# Designing an antibody against a RelE/ParE family toxin

Our target is a type II toxin-antitoxin system RelE/ParE family toxin from Cryosericum: MRVLVKDSVYKDLLGLEKDRKRQGVLLDAAIQGISEQHSGAIKKLKGGLKNYYRLELGNIRVIYYRRGDEAIIVRIGNRKDVYR

The starting Fv, with its heavy chain (HC) and light chain (LC) each numbered sequentially: VH: QVQLTESGPGLVAPSQSLSITCTVSGFSLTDYVVHWVRQPPGKGLEWLVVILARGRTYYNSALKSRLSISKDNSKSQVFLKMNSLQTDDTAMYYCARGYTLDYWGQGTTLTVSS VL: DIELTQSPATLSVTPGDSVSLSCRASQSRFISIHWYQQKSHESPRLLIKYDDSRESGIPSRFSGSGSGTDFTLSINSVETEDFGMYFCQQSSLFLFTFGGGTKLEIK

Computed backbone of the complex, before any changes:
């Protein structure tokens, strides 16, 4: 699955992790988790958000939109902040 | 059907370098990470290194100076190189697929001895 | 670096007993715990992924639980085929660590 990242996610990463190297590792984990379709870590979002999904990386949530064979990461954050 | 198969030299003298190959089938190296993990005789599992689908690599920090990983996506092969071998590098060497290590090879034994 | 402490080192049980295996992580940020079984002369086998998600084909007597730094593999009514080594493994992004293992053996 091809994974794309919206520019707003880089701002989200700054809020999560100050170290740039660790920001890159977190983004790699998000991309790879979506690319491999980790069934135990991915949930479909409810409440009318069609084609939106959540990848869980410990206490971190990655929100992405699925469009055919593409996935677009739109947000990354801890559980309480990612929906703001 | 997903399969991973390790192959290596079996016996190597101390101070030499090693190359081990993992040949995969049933999945693409452009979609999945591949790990190397070793297990000394009678001991636990030690994670060594991972190569991501996009080619980025992450290493066990204790061994990073002696390890390198690479792959050839078109040949479905992943390569582990290890320098400055010592007798305590004697172990079963496994490759495994995916972030969750959901499929493992059968392993290949490396013995480091004079 | 994240350390994983598995306890007990050895657990001796009779078939039919229910058991819990402990895995404790030295920190909690970005951690997911996975559990593997390794029988004598075999490669490890994934049992539980992402703390509590059972892998396809794994019997329902295996379950994972826990959060933060404390994680548990439970085996409800141990069968003779379950004896062997059990490893927890953390994946903090791409820093992977195995615990030292718990040996499940017949009493």
């Amino acid at each position: 699955m091809r994974v794309l990242v919206k520019d707003s996610v880089y701002k989200d990463l700054l809020g999560l992790e100050k170290d740039r190297k660790r920001q890159g590792v977190l983004l790699d984990a998000a991309i790879q988790g979506i690319s491999e379709q980790h069934s135990g870590a991915i949930k479909k979002l409810k409440g009318g958000l069609k084609n939106y999904y959540r990848l869980e990386l410990g206490n971190i949530r990655v929100i992405y939109y699925r469009r055919g064979d593409e996935a677009i990461i739109v947000r990354i954050g801890n559980r309480k902040d990612v929906y703001r | 059907q997903v399969q991973l198969t390790e192959s290596g030299p079996g016996l190597v003298a101390p101070s030499q370098s090693l190359s081990i190959t993992c040949t995969v089938s049933g999945f693409s190296l452009t979609d999945y990470v591949v790990h190397w993990v070793r297990q000394p005789p009678g001991k636990g599992l030690e994670w060594l290194v991972v190569i991501l689908a996009r080619g980025r690599t992450y290493y066990n920090s204790a061994l990073k100076s002696r390890l390198s990983i690479s792959k050839d996506n078109s040949k479905s092969q992943v390569f582990l190189k290890m320098n400055s071998l010592q007798t305590d590098d004697t172990a079963m060497y496994y490759c495994a697929r995916g972030y969750t290590l959901d499929y493992w090879g059968q392993g290949t034994t490396l013995t480091v001895s004079s | 670096d994240i350390e994983l402490t598995q306890s007990p080192a050895t657990l001796s049980v009779t078939p039919g007993d229910s058991v819990s295996l402990s895995c404790r992580a030295s920190q909690s940020r970005f951690i997911s715990i996975h559990w593997y079984q390794q029988k004598s002369h075999e490669s490890p086998r994934l049992l539980i992924k992402y703390d509590d998600s059972r892998e396809s084909g794994i019997p329902s007597r295996f379950s994972g639980s826990g959060s933060g730094t404390d994680f548990t593999l439970s085996i409800n009514s141990v069968e003779t085929e379950d004896f062997g080594m059990y490893f927890c493994q953390q994946s903090s992004l791409f820093l992977f660590t195995f615990g030292g293992g718990t040996k499940l053996e017949i009493k």

All the structures and binding effects here are inferred by computation, and none has been measured.

## The HC CDR3 loop

We begin with HC G98W, and the result is a large predicted loss. Gly98 only grazes the target's Glu36, and with tryptophan there, the antibody can no longer be placed reliably. The largest side chain probably finds no room where glycine had none at all. We keep the starting design as the baseline.

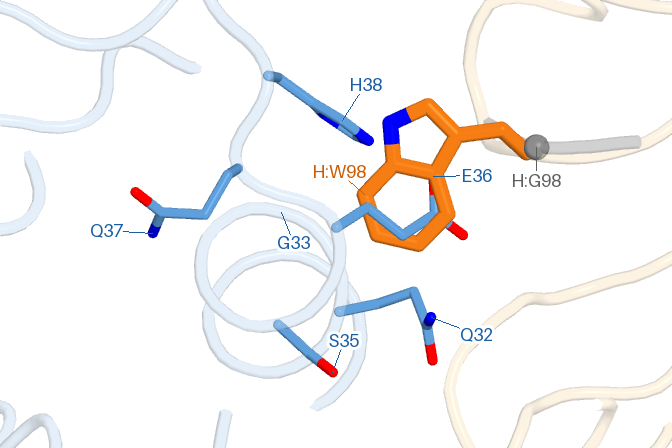
HC G98W is laid onto the earlier pose near target Gln32, Gly33, Ser35, Glu36, Gln37 and His38, with the old side chain gray, the new one orange and the target blue. Dashes in these pictures mark polar contacts in a single prediction; the discussion ignores those that don't recur across predictions.

Trial 2 pairs HC Y99W with LC D51P, and the modelled interaction gets stronger. Tyr99 hydrogen-bonds to target Glu36 through its backbone. Trp99 keeps that bond and adds contact with target Ala29 and Gln32, as its broader ring can cover more of the helix. LC position 51 has no lasting target contact either way. Tryptophan is the more obvious explanation, but we cannot separate the mutations, and both enter the baseline.

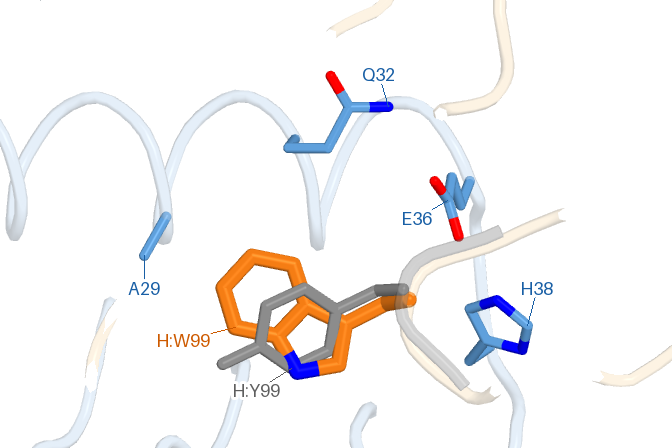
HC Y99W is shown with target Ala29, Gln32, Glu36 and His38.

## Around the target's Glu17 and Asp28

In trial 3, LC R29I brings a large predicted loss. Arg29, in CDR1, forms a salt bridge with target Glu17. Isoleucine has neither the charge nor the reach for that, and no dependable pose emerges. This suggests that the charge pair helps locate the antibody.

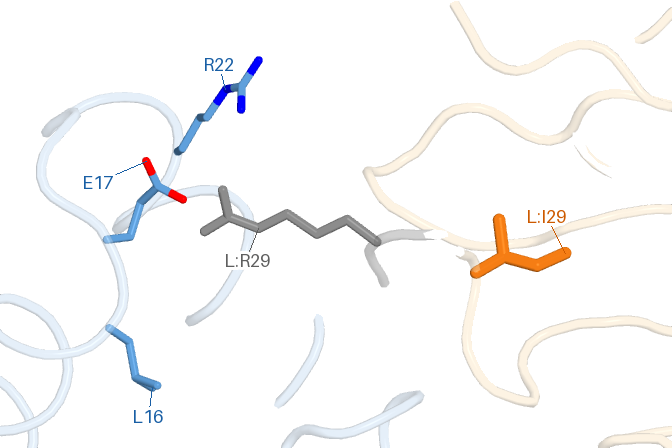
LC R29I is overlaid on the earlier pose beside target Leu16, Glu17 and Arg22.

Trial 4 combines HC Y58W with LC I31R, and the modelled interaction gets much weaker. HC Tyr58, in CDR2, rests against target Val25 and hydrogen-bonds to Asp28, while LC Ile31 just brushes target Gly58. The variant's placement is uncertain, so we have no new contacts to read. Losing the tyrosine hydroxyl could be responsible, as could crowding from either larger residue.

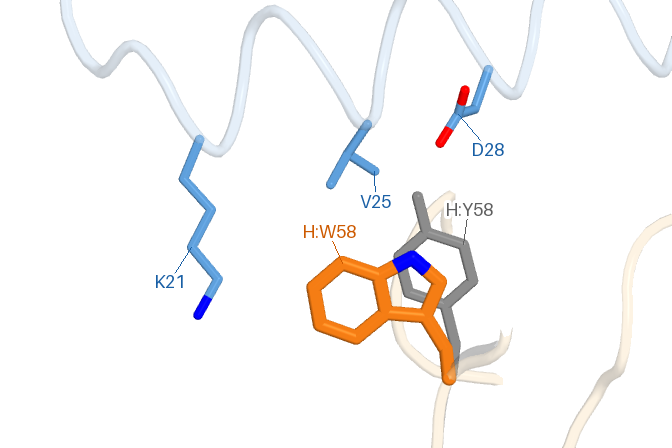
HC Y58W is overlaid on the earlier pose near target Lys21, Val25 and Asp28.

With HC Y32L and HC Y58F in trial 5, we get a predicted loss. Leu32 still touches target Glu36, as the tyrosine did. Phe58 stays against target Val25 but has no hydroxyl to offer Asp28, and HC Leu52 and Arg56 also stop nestling against that aspartate. New contacts from LC Phe30 to target Leu26 and from LC Lys49 to target Ser39 do not compensate. A looser hold on Asp28 is a plausible cause, though Y32L may contribute.

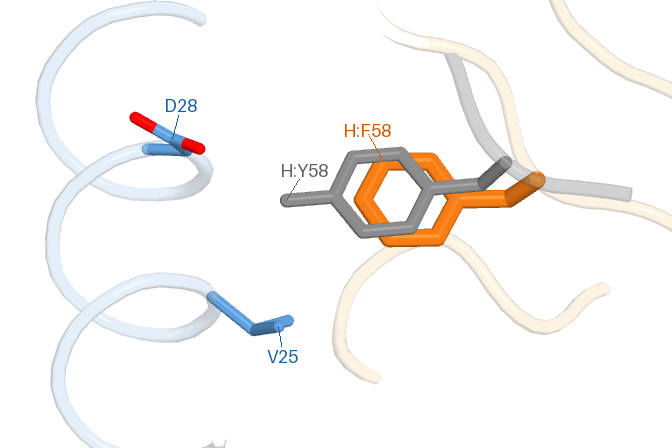
HC Y58F is shown with target Val25 and Asp28.

Trial 6, LC F30Y, leaves the predicted binding essentially unchanged. Phe30 lies against target Ile60. Tyrosine keeps that contact, reaches Leu26 and hydrogen-bonds to Glu17, while HC Arg54 gains a bond to the backbone of target Val3. Why no gain? Perhaps the new polar bonds merely replace bonds to water. The baseline keeps phenylalanine.

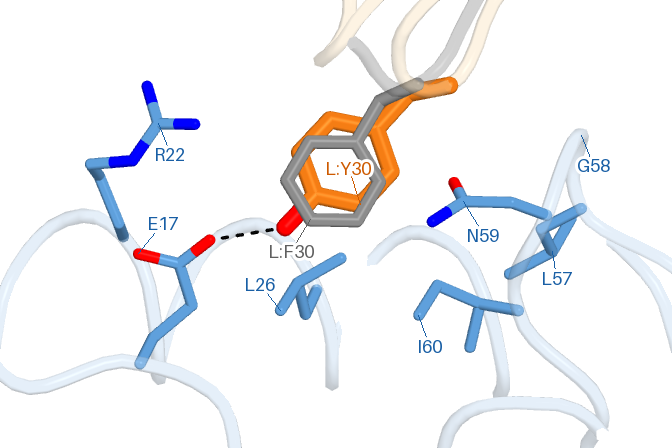
LC F30Y is shown among target Glu17, Arg22, Leu26, Leu57, Gly58, Asn59 and Ile60.

HC R56K, in trial 7, yields a predicted gain. Arg56 both leans on target Asp28 and forms a salt bridge with it, whereas lysine keeps only the salt bridge. Elsewhere, LC Ser53 settles against target Gly40, and HC Val33 loses its backbone hydrogen bond to target Glu36. These contacts do not clearly explain the gain, although a slimmer positive side chain may fit more easily. Lys56 joins the baseline.

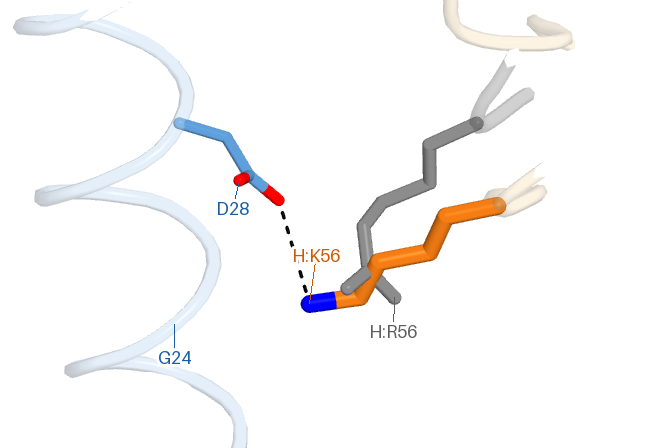
HC R56K is shown with target Gly24 and Asp28.

## The His38 region and the CDR2 loops

Trial 8 introduces HC G98N and LC S53D, and the modelled interaction weakens sharply. Where glycine only skimmed target Glu36, Asn98 hydrogen-bonds to target His38, but LC Tyr50 loses both its bond and its ring contact with that histidine. LC Asp53 largely withdraws from target Gly40, and LC Phe30 gains a backbone bond to target Asn59. Asparagine may be displacing a better partner for His38. That would fit with HC position 98 having little room, though we cannot rule out the aspartate.

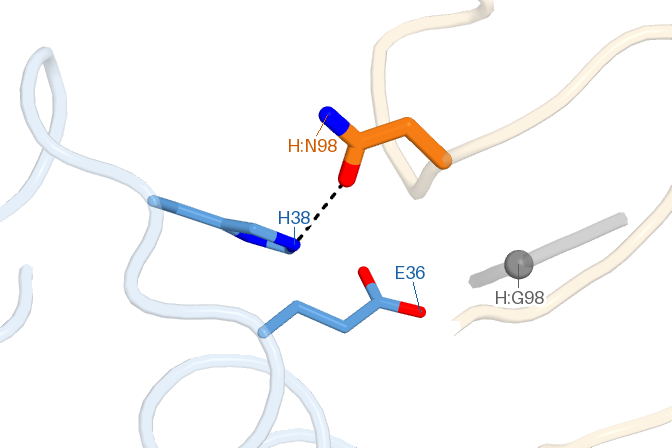
HC G98N is shown with target Glu36 and His38.

In trial 9, HC L52E together with LC R29W produces a large predicted loss. HC Leu52 sits against target Asp28, so glutamate would put like charges side by side. LC Arg29 now bonds to the backbone of target Leu16 as well as pairing with Glu17, and tryptophan cannot reproduce that salt bridge. No trustworthy pose is found, and either mutation could be enough to explain it.

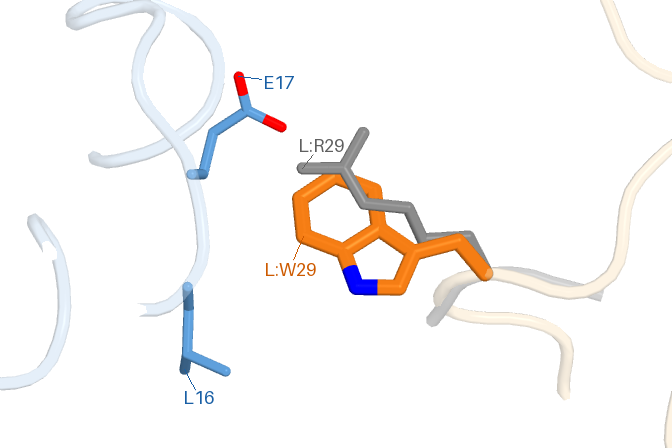
LC R29W is shown with target Leu16 and Glu17.

## The CDR1 loops

Trial 10 is HC V33A, and the modelled interaction strengthens. Valine presses against target Gln32. Alanine gives up that contact and restores the backbone hydrogen bond to target Glu36. Meanwhile, HC Asp31 gains a backbone bond to target Ser35, HC Leu52 meets target Gln32, and HC Arg54 meets target Ile31. Trimming the side chain seems to let the neighbouring loops settle onto the helix. We carry Ala33 into the baseline.

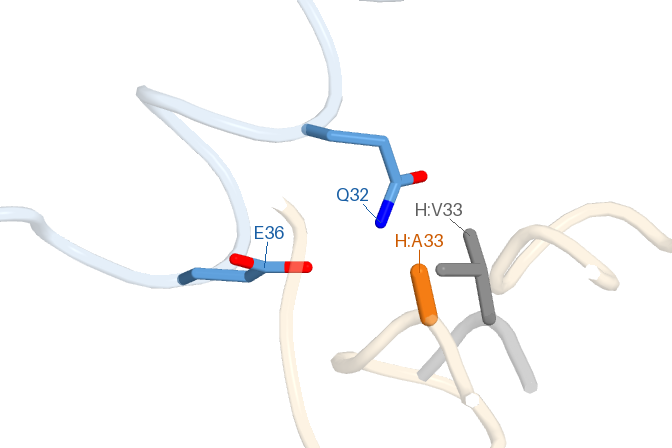
HC V33A is shown with target Gln32 and Glu36.

For HC D31S with HC Y32F, trial 11 predicts no real change. Ser31 loses the aspartate's hydrogen bond to the backbone of target Met1, but keeps the backbone bond to Ser35. Phe32 lies against target Glu36 just as tyrosine does. Apparently neither the carboxylate nor the tyrosine hydroxyl is essential, and the baseline stands.

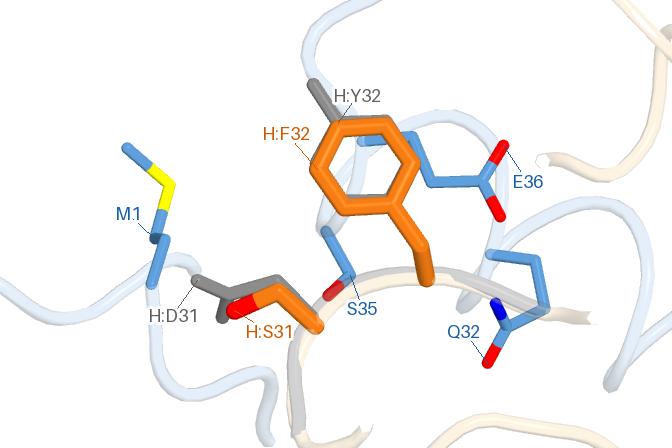
HC D31S and Y32F are shown with target Met1, Gln32, Ser35 and Glu36.

Trial 12 tests LC R29I on the current baseline, and the predicted loss is again large. Arg29 sits close to the target's Arg22, so removing its charge might relieve some repulsion. But its links to target Glu17 and the Leu16 backbone go too, and the pose becomes unreliable. Those links appear to outweigh the nearby like charge.

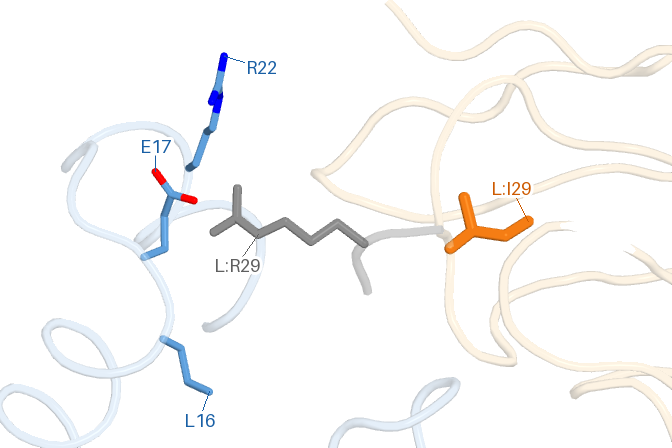
LC R29I is laid onto the earlier pose next to target Leu16, Glu17 and Arg22.

With LC I31S in trial 13, the modelled interaction holds about level. Isoleucine and serine both make only glancing contact with target Gly58. HC Asp31 gains a backbone bond to target Gln32, while LC Tyr50 loses touch with target Leu57. The isoleucine side chain seems to contribute little, and the baseline is unchanged.

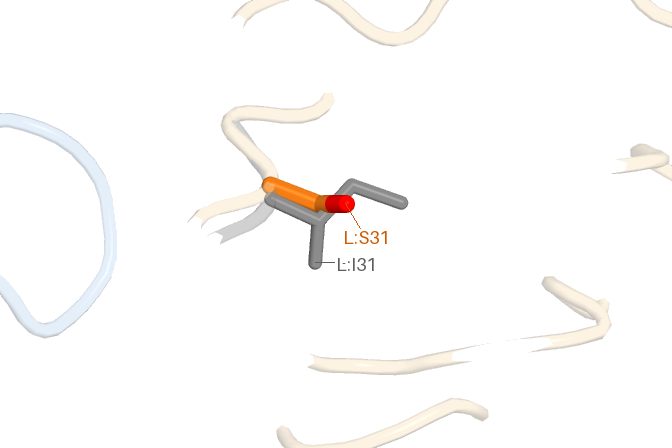
LC I31S is shown with no target residue close enough to be drawn.

Trial 14 takes HC D31S alone, and predicted binding stays about the same. Once more, the bond to target Met1 goes and the backbone bond to Ser35 remains. LC Lys49 gains a bond to the backbone of target Ser39, and LC Phe30 slips off target Leu26. HC position 31 seems to work mainly through its backbone, and we stay with aspartate.

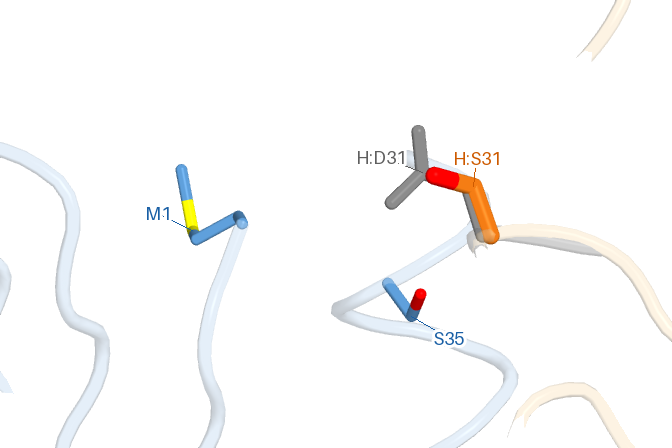
HC D31S is shown with target Met1 and Ser35.

In trial 15, LC R29L makes the modelled interaction far weaker. Leucine cannot replace arginine's salt bridge to target Glu17 or its side-chain hydrogen bonding near Leu16, and the complex has no convincing pose. Leucine branches differently from isoleucine yet fares similarly, which points to the missing charge and reach.

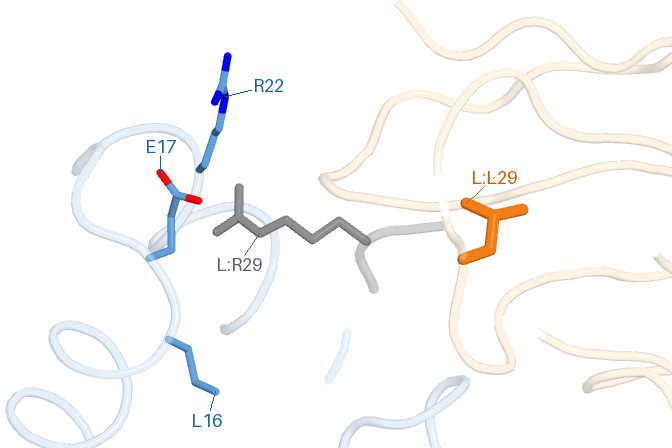
LC R29L is laid onto the earlier pose beside target Leu16, Glu17 and Arg22.

## The interface as a whole

The best design is the baseline from trial 10, carrying HC V33A, R56K and Y99W along with LC D51P. It has a confidently modelled interface and a large predicted gain over the start.

Its sequence is: VH: QVQLTESGPGLVAPSQSLSITCTVSGFSLTDYAVHWVRQPPGKGLEWLVVILARGKTYYNSALKSRLSISKDNSKSQVFLKMNSLQTDDTAMYYCARGWTLDYWGQGTTLTVSS VL: DIELTQSPATLSVTPGDSVSLSCRASQSRFISIHWYQQKSHESPRLLIKYPDSRESGIPSRFSGSGSGTDFTLSINSVETEDFGMYFCQQSSLFLFTFGGGTKLEIK

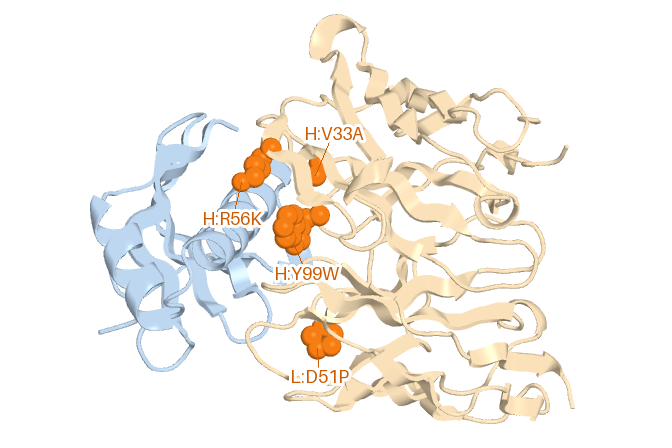
The final complex shows the target in pale blue and the antibody in pale orange, with side chains that differ from the start as orange spheres.

So what does this target want? Along its helix from Val25 to Glu36, the predictions favor small residues beside broad rings: alanine at HC 33, glycine at HC 98, tyrosine at HC 58 to bond with Asp28, and tryptophan at HC 99, although that tryptophan arrives together with LC Pro51. They also prefer lysine to arginine at HC 56, even though it shows no steady contact in the final model.

On the LC side, the clearest preference is for Arg29 facing target Glu17. An aromatic ring at LC 30 covers target Leu16, Leu26 and Ile60, and LC Tyr50 engages target His38. HC 31 and LC 31 tolerate serine, and HC 32 tolerates phenylalanine.

Above all, the predictions argue against hydrophobic replacements for LC Arg29 and against bulk at HC 98. With less certainty, since the evidence comes from paired mutations, they discourage removing the HC Tyr58 hydroxyl, putting an acid beside target Asp28, or disturbing the hold of LC Tyr50 on target His38.